Reading a nanobody interface with ribosomal protein uS8c

An aspartate sits on a helix of the small ribosomal subunit protein uS8c, offering its carboxylate to a nanobody. Nearby on this target lie a phenylalanine within a hydrophobic patch and a lysine on a strand.

Target sequence: MIYDKISDMLCRIRNAQLVKHESVHVFNTIQTRKISAILKKEGYIESFSVSPKSEKILEIRLKYLGTQKKPCITNLKRLSWPGLRFYSKYKDIPPVLNGMGVVIVSTSKGLMTDREARANKVGGELVCSIW

Starting nanobody: QVQLVESGGGMVQPGGSLRLSCAASGFTYDYTIDSWVRRAPGKGPEWVSYISDSGGSIDYADSVKGRFTISRDNAKNTLYLQMNSLKPEDTALYYCARLGFDDIRGVDIIWGQGTQVTVSS

A model of the two together, with the target as the first chain:
């Protein structure tokens, strides 16, 4: 049984990148779609779409760089858990690698990056970090 | 290697007070905030309070404002939560946490193991 579909998504992406798969399947939820949209916008993945075989599945096309096919995503970490939530104001969110990575924040205005949270001056629950 | 260790929990009557401590050790990287989070029986987690590393940012959940006070002793690398006017609803396992970061590990949260607070007649 999977309690945390965000953690499951991050784990599946990490594992798929280790073996250099072109795509990975994750559960299709409102939150996994929003995270995928952020990953696409930030340049970490090529695309994502609902699987034609099942609307419960989201297919994510992974992005690799250079001739050695180095994964675009170096690391993915789940910050808050359903059982243990971590809240921060926008100005207290540290920059990932001097701003080269992102923290995804769940705010009253929706899921967004730490950069967007600062621009909108909203805090929230820290969901995950990518870099 | 890096650890957060909570102490100071226990049983207390309604209206009583407790002071929780969280000792941090083994840290070799920066952090921005230390936080208290609690988990009551049969309920989801609730953040309680946090304090920034500079001391310039402090916040409380509405449910504890005016009753709880967060503080730090930088010389001892210890976080405190003074809990006054305790209610049965404050019964929970209380965790401290640290939002840390560096150039290698990125951003991460380090959690303690928790200390039990029980408020009952």
């Amino acid at each position: 049984m999977i309690y945390d579909k965000i953690s499951d998504m991050l784990c599946r992406i990490r594992n798929a990148q280790l073996v250099k798969h072109e795509s990975v399947h994750v559960f299709n939820t409102i939150q996994t779609r929003k995270i995928s949209a952020i990953l696409k916008k930030e340049g970490y993945i090529e695309s994502f779409s609902v699987s034609p075989k099942s609307e419960k599945i989201l297919e994510i096309r992974l992005k690799y760089l250079g001739t050695q096919k180095k994964p675009c995503i170096t690391n993915l970490k789940r910050l808050s858990w359903p059982g243990l939530r971590f809240y921060s104001k926008y100005k207290d969110i540290p920059p990932v690698l001097n701003g080269m990575g992102v923290v995804i924040v769940s705010t009253s205005k929706g899921l967004m990056t730490d950069r967007e949270a600062r621009a909108n001056k909203v805090g929230g629950e820290l969901v995950c970090s990518i870099w | 290697q890096v650890q957060l260790v909570e102490s100071g929990g226990g049983m207390v009557q309604p209206g009583g007070s407790l002071r929780l401590s969280c000792a941090a050790s083994g840290f070799t990287y920066d952090y921005t905030i230390d936080s208290w989070v609690r988990r009551a029986p049969g309920k989801g987690p609730e953040w309680v309070s946090y304090i920034s590393d500079s001391g310039g940012s402090i916040d409380y959940a509405d449910s504890v404002k005016g009753r709880f006070t967060i503080s730090r002793d930088n010389a001892k690398n210890t976080l405190y939560l003074q809990m006054n006017s305790l209610k049965p609803e404050d019964t929970a396992l209380y965790y401290c946490a640290r939002l840390g970061f560096d150039d290698i590990r990125g951003v991460d949260i380090i959690w303690g193991q928790g200390t039990q607070v029980t408020v009952s007649s």

Every structure and binding outcome here is computed, and none is measured in a laboratory. Numbering runs sequentially along each chain, without an antibody scheme. Replacements are always in the binder, and the starting design is our first lead.

Take proline in place of Ile109, a CDR3 residue resting on target Leu79 and Phe86. Is predicted binding improved or set back?

Result: A large setback. The mutant finds no reliable binding position, perhaps because proline restricts the loop's backbone.

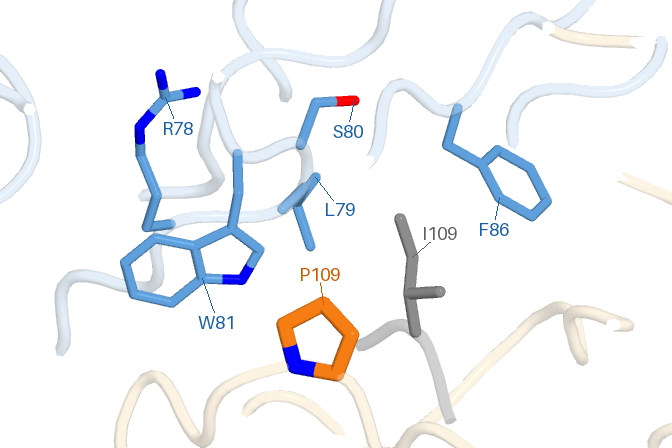
Proline in place of Ile109, laid onto the earlier pose near target Leu79 and Phe86, with the old side chain gray, the new orange and target residues blue. Each close-up shows one of several predicted models, with close polar atoms joined by dashes; the text follows the consensus of the predictions, so the two can differ.

Would arginine in place of Ile104, which grazes target Leu97 and Trp131 from CDR3, make modelled binding worse or better?

Result: Neither, and the lead stays. Arginine only brushes target Trp131, suggesting a peripheral position.

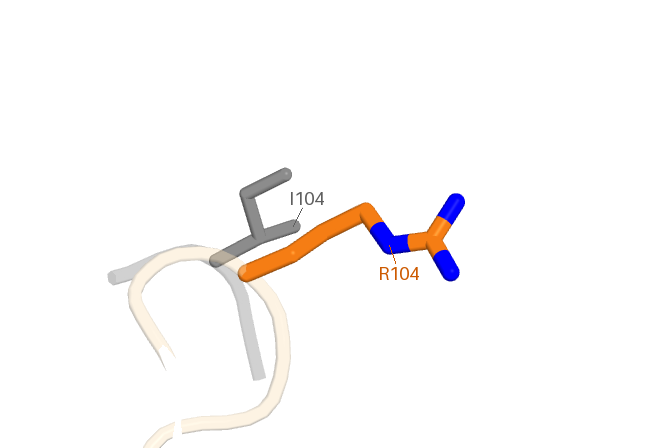
Arginine in place of Ile104, with no target residue close enough to draw.

Ser52 in CDR2 just reaches the helix aspartate, target Asp92. Is threonine in its place deleterious?

Result: No, it is predicted to be advantageous, and this mutant becomes the current lead. Thr52 settles against Asp92, while binder Tyr31 gains a hydrogen bond to that residue's backbone and contact with target Pro94. The added methyl probably improves the fit.

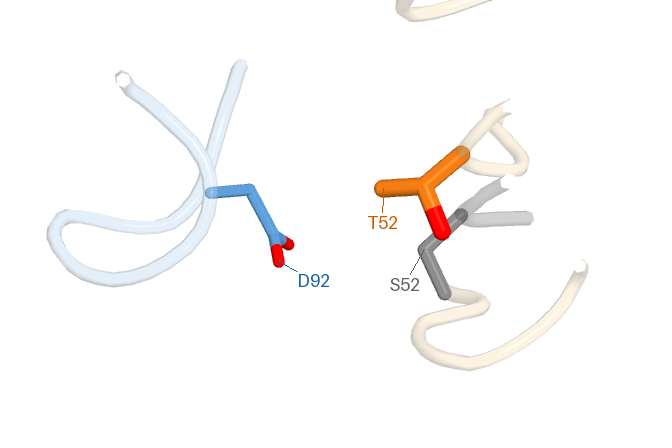
Threonine in place of Ser52, beside target Asp92.

Now take lysine in place of that Tyr31, glutamate in place of Arg105, which skims target Trp131, and glycine in place of Val107, which lies against target Leu79, Val96, Ser129 and Trp131. Does this mutant outperform the current lead?

Result: No, it is predicted to fall far short. The binder shifts. Glu105 forms a salt bridge with target Lys77, but Lys31 lacks the hydrogen bond and Gly107 hardly reaches the surface. These losses may outweigh the new charge pair.

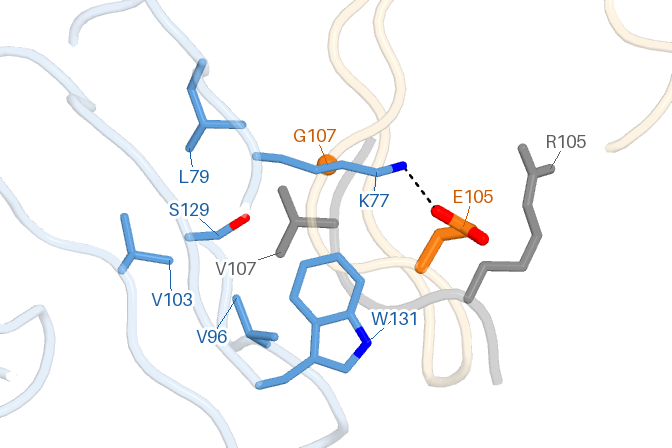
Glycine in place of Val107 and glutamate in place of Arg105, near target Lys77, Leu79 and Trp131.

With asparagine in place of Thr52, which leans on target Asp92, does the binder lose or gain affinity?

Result: It loses predicted affinity. Asn52 hydrogen bonds to Asp92, but threonine's compact shape apparently suits this spot better.

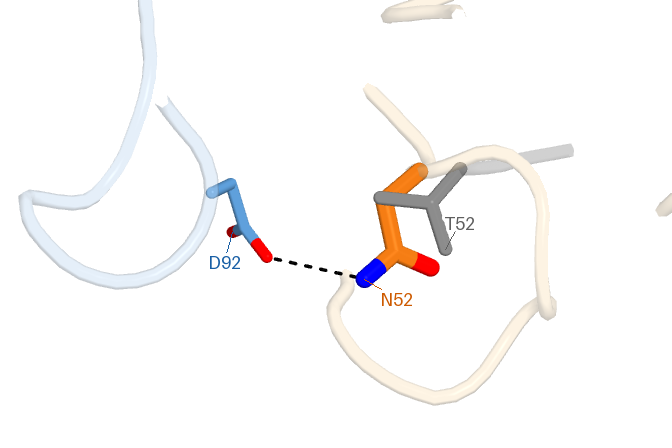
Asparagine in place of Thr52, beside target Asp92.

Is tyrosine in place of Ile109, against target Leu79 and Phe86, an improvement or a regression?

Result: A large computed regression, with no dependable pose. The ring may be too bulky for this space.

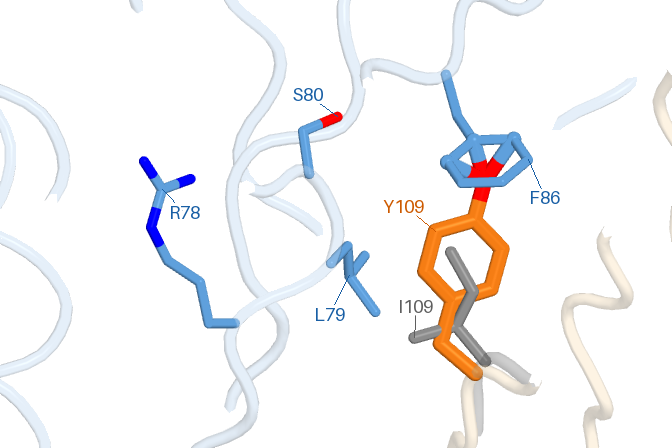
Tyrosine in place of Ile109, near target Leu79 and Phe86.

Consider serine in place of Thr52, tyrosine in place of Arg105 and leucine in place of Ile109. The old residues meet target Asp92, the fringe of Trp131, and Leu79 with Phe86, respectively. Would binding be worse or better?

Result: Far worse, as modelled. No trustworthy complex emerges, and we cannot single out a replacement to blame.

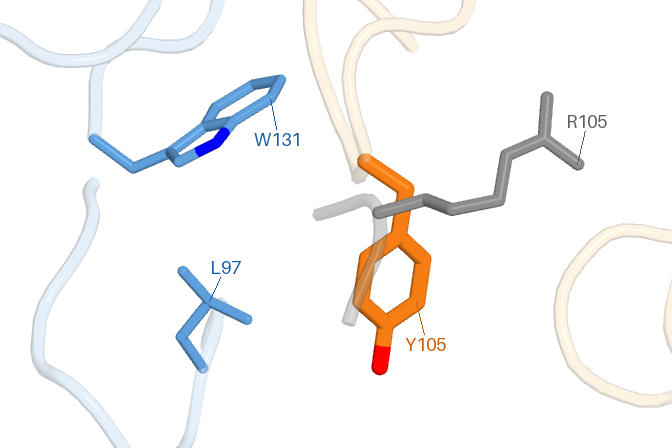
Tyrosine in place of Arg105, laid onto the earlier pose near target Leu97 and Trp131.

Phe101 in CDR3 covers target Pro94 and Val96. Is tryptophan in its place deleterious, together with serine in place of Thr52, by target Asp92, and proline in place of Ile109, by target Leu79 and Phe86?

Result: Yes, severely so in the prediction. The binder's placement becomes uncertain, leaving no contacts to explain the loss.

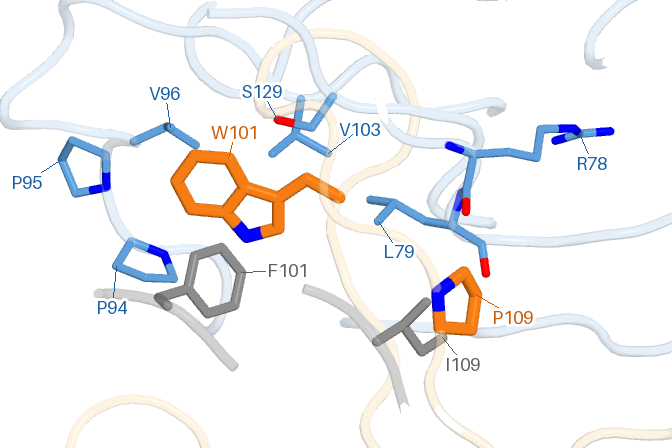
Tryptophan in place of Phe101 and proline in place of Ile109, laid onto the earlier pose near target Leu79, Pro94 and Val96.

Tyr50 in CDR2 lies along target Tyr87, Ser88, Lys89 and Asp92, hydrogen bonding to Asp92 and the Lys89 backbone. With alanine in its place and aspartate in place of neighboring Thr52, does the mutant outperform the current lead?

Result: No, it is expected to underperform badly, and has no convincing pose. Alanine removes both ring and hydroxyl, while the new aspartate may repel target Asp92.

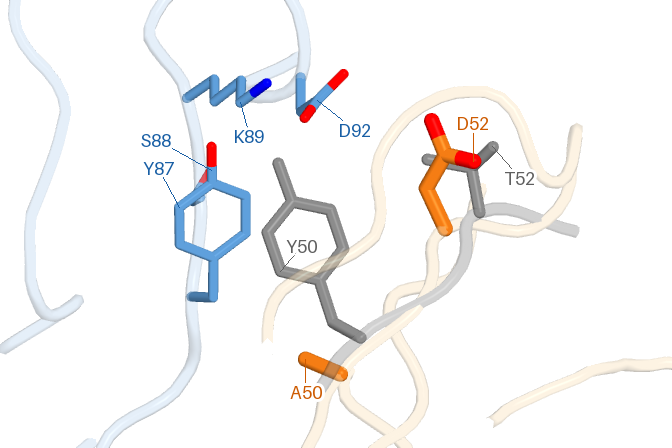
Alanine in place of Tyr50 and aspartate in place of Thr52, near target Tyr87, Ser88, Lys89 and Asp92.

Next comes tryptophan in place of Ser35, which touches target Phe86, with leucine in place of Val107, against target Leu79 and Val96. Is affinity lost or gained?

Result: Much predicted affinity is lost, and no clear binding arrangement remains. Either larger side chain could crowd the interface.

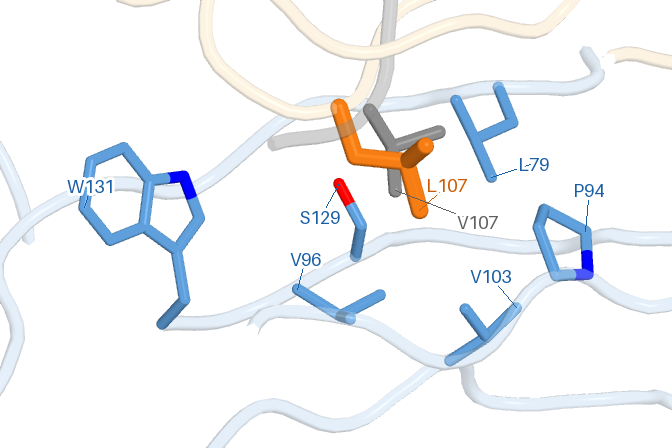
Leucine in place of Val107, near target Leu79, Val96 and Trp131.

Ile33 in CDR1 contacts target Phe86 and Asp92, and Asp108 in CDR3 forms a salt bridge with target Lys77. Is leucine in place of Ile33, with serine in place of Asp108, an improvement or a regression?

Result: A predicted regression. Both new residues merely graze the target. The missing salt bridge and looser packing may each contribute.

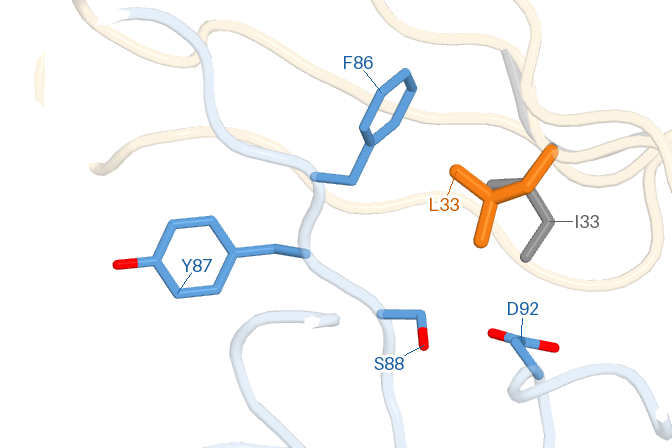
Leucine in place of Ile33, near target Phe86, Tyr87, Ser88 and Asp92.

Would serine in place of Asp53, which has no stable target contact, and proline in place of Ile109, on target Leu79 and Phe86, make binding worse or better?

Result: Better, as computed, and both replacements enter the current lead. Pro109 keeps isoleucine's partners and binder Leu99 reaches target Leu126, though binder Ile33 and Ser35 loosen from Phe86. The earlier proline mutants both had Ser52 and Asp53, so proline's effect seems to depend on its background. Removing a negative charge from the loop facing target Asp92 might help, but neither replacement is isolated here.

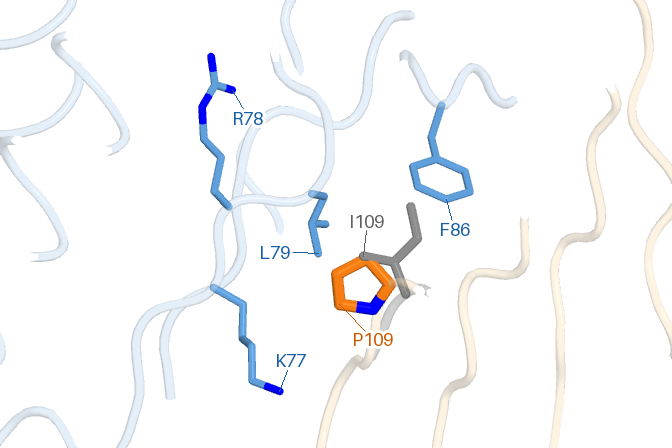
Proline in place of Ile109, near target Leu79 and Phe86.

Thr32 in CDR1 now makes no lasting contact with the target. Is serine in its place deleterious?

Result: No, it is neutral in the model, and is not kept. Serine also stays clear, so the methyl probably matters little.

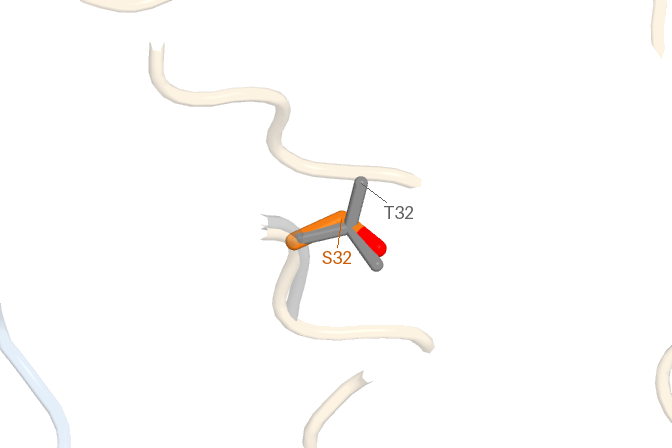
Serine in place of Thr32, with no target residue close enough to draw.

Val107 now rests on target Leu79, Val96 and Ser129. Does glutamate in its place outperform the current lead?

Result: No, it is predicted to underperform. Glu107 hydrogen bonds to target Ser129 and, through its backbone, to Lys77, but loses Leu79, and binder Asp108 loses its salt bridge. A carboxylate likely suits this greasy spot poorly and disturbs the adjacent charge pair.

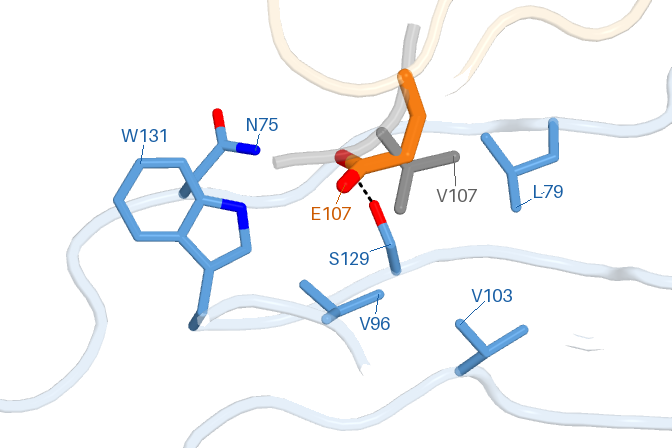
Glutamate in place of Val107, near target Leu79, Val96 and Ser129.

Take serine in place of Asp30, asparagine in place of Ser54 and arginine in place of Ile104. Of the old residues, only Ile104 brushes the target, at Leu97. Does affinity fall or rise?

Result: Predicted affinity rises, and all three join the current lead. Binder Phe101 regains target Val96, but the new residues add no contacts that explain the gain. Arginine alone was neutral in the starting design.

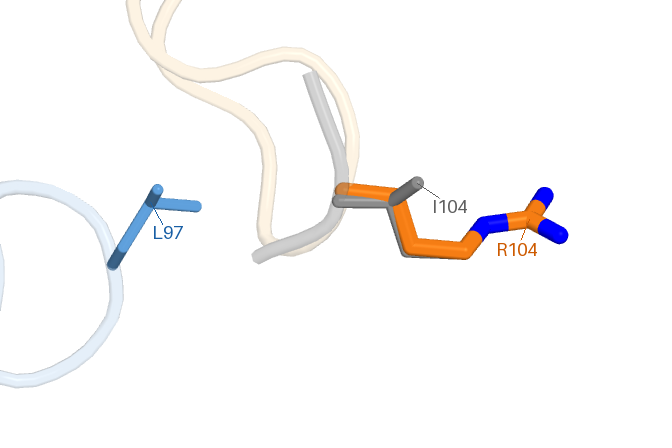
Arginine in place of Ile104, near target Leu97.

Ser57 in CDR2 hydrogen bonds to target Asp92. Is asparagine in its place an improvement or a regression?

Result: A computed regression. Asn57 keeps the bond and also presses against Asp92, so lost contacts are not the explanation. The larger amide may fit less comfortably.

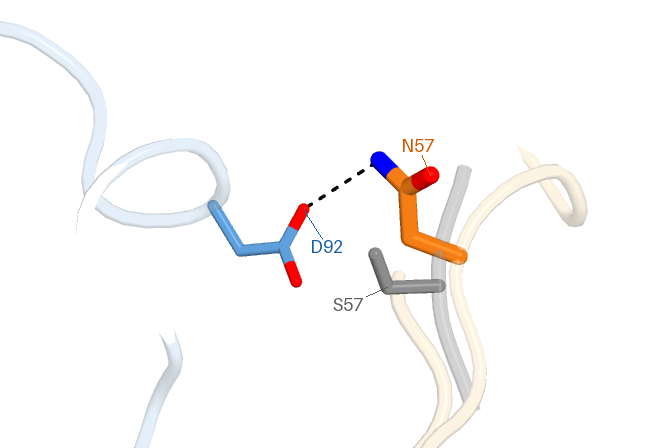
Asparagine in place of Ser57, beside target Asp92.

Try histidine in place of Ser30, which stays off the target, serine in place of Thr52, against target Asp92, and leucine in place of Pro109, against target Leu79 and Phe86. Would binding be worse or better?

Result: Far worse, by prediction. His30 stays clear, Ser52 scarcely reaches Asp92, and Leu109 keeps both partners, while binder Ile33 and Ser35 return to Phe86. Losing threonine's packing or proline's rigidity may be responsible.

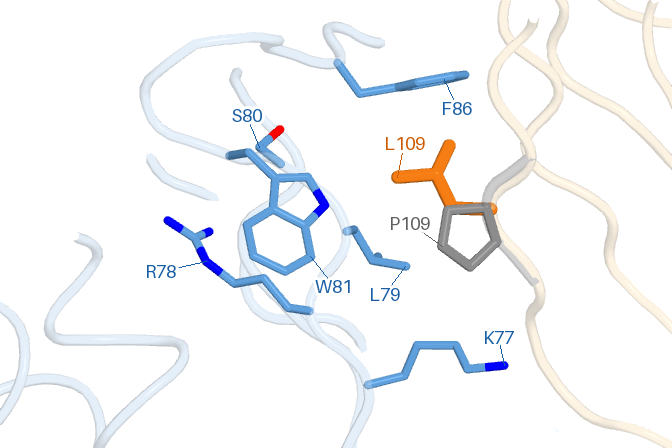
Leucine in place of Pro109, near target Leu79 and Phe86.

Is it deleterious to put serine in place of both Thr52, against target Asp92, and Asp108, paired with target Lys77?

Result: Yes, modelled binding suffers. Ser52 still meets Asp92, but the salt bridge disappears and binder Phe101 leaves target Val96. Both mutants carrying Ser108 fare worse, suggesting that the bridge matters, though neither tests it alone.

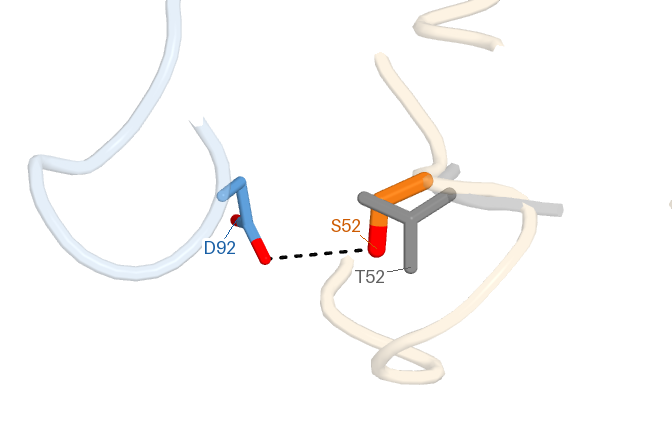
Serine in place of Thr52, beside target Asp92.

The best design therefore carries Ser30, Thr52, Ser53, Asn54, Arg104 and Pro109. It is predicted to bind far better than the start, with moderate confidence in its modelled interface.

Final nanobody: QVQLVESGGGMVQPGGSLRLSCAASGFTYSYTIDSWVRRAPGKGPEWVSYITSNGGSIDYADSVKGRFTISRDNAKNTLYLQMNSLKPEDTALYYCARLGFDDRRGVDPIWGQGTQVTVSS

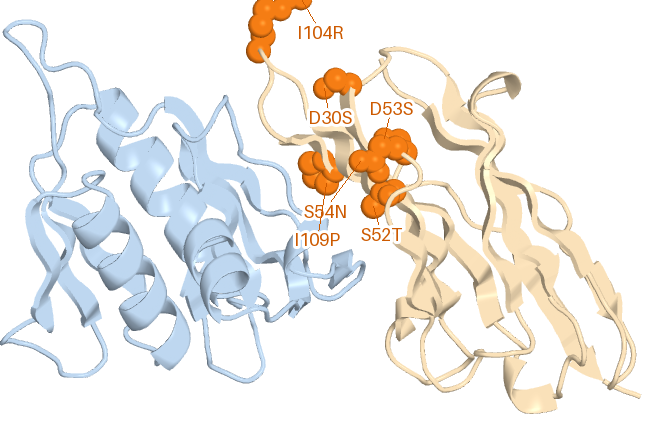
The whole final complex, with the target pale blue, the binder pale orange and side chains that differ from the start as orange spheres.

So what does this target want? Around its Asp92, the predictions favor the binder's hydroxyl-bearing Tyr50, Thr52 and Ser57, with Tyr31 bonding to the target backbone. Over the target's Leu79, Phe86, Pro94 and Val96, they favor the nonpolar Leu99, Phe101, Val107 and Pro109 of CDR3, with proline succeeding only alongside Thr52 and Ser53. Opposite target Lys77, they favor keeping acidic Asp108.

They disfavor asparagine at binder positions 52 and 57, glutamate at 107 and tyrosine at 109. Every mutant returning 52 to serine or putting leucine at 109 also fares worse, though always among other replacements. On this surface, a close fit appears to count for more than an extra hydrogen bond.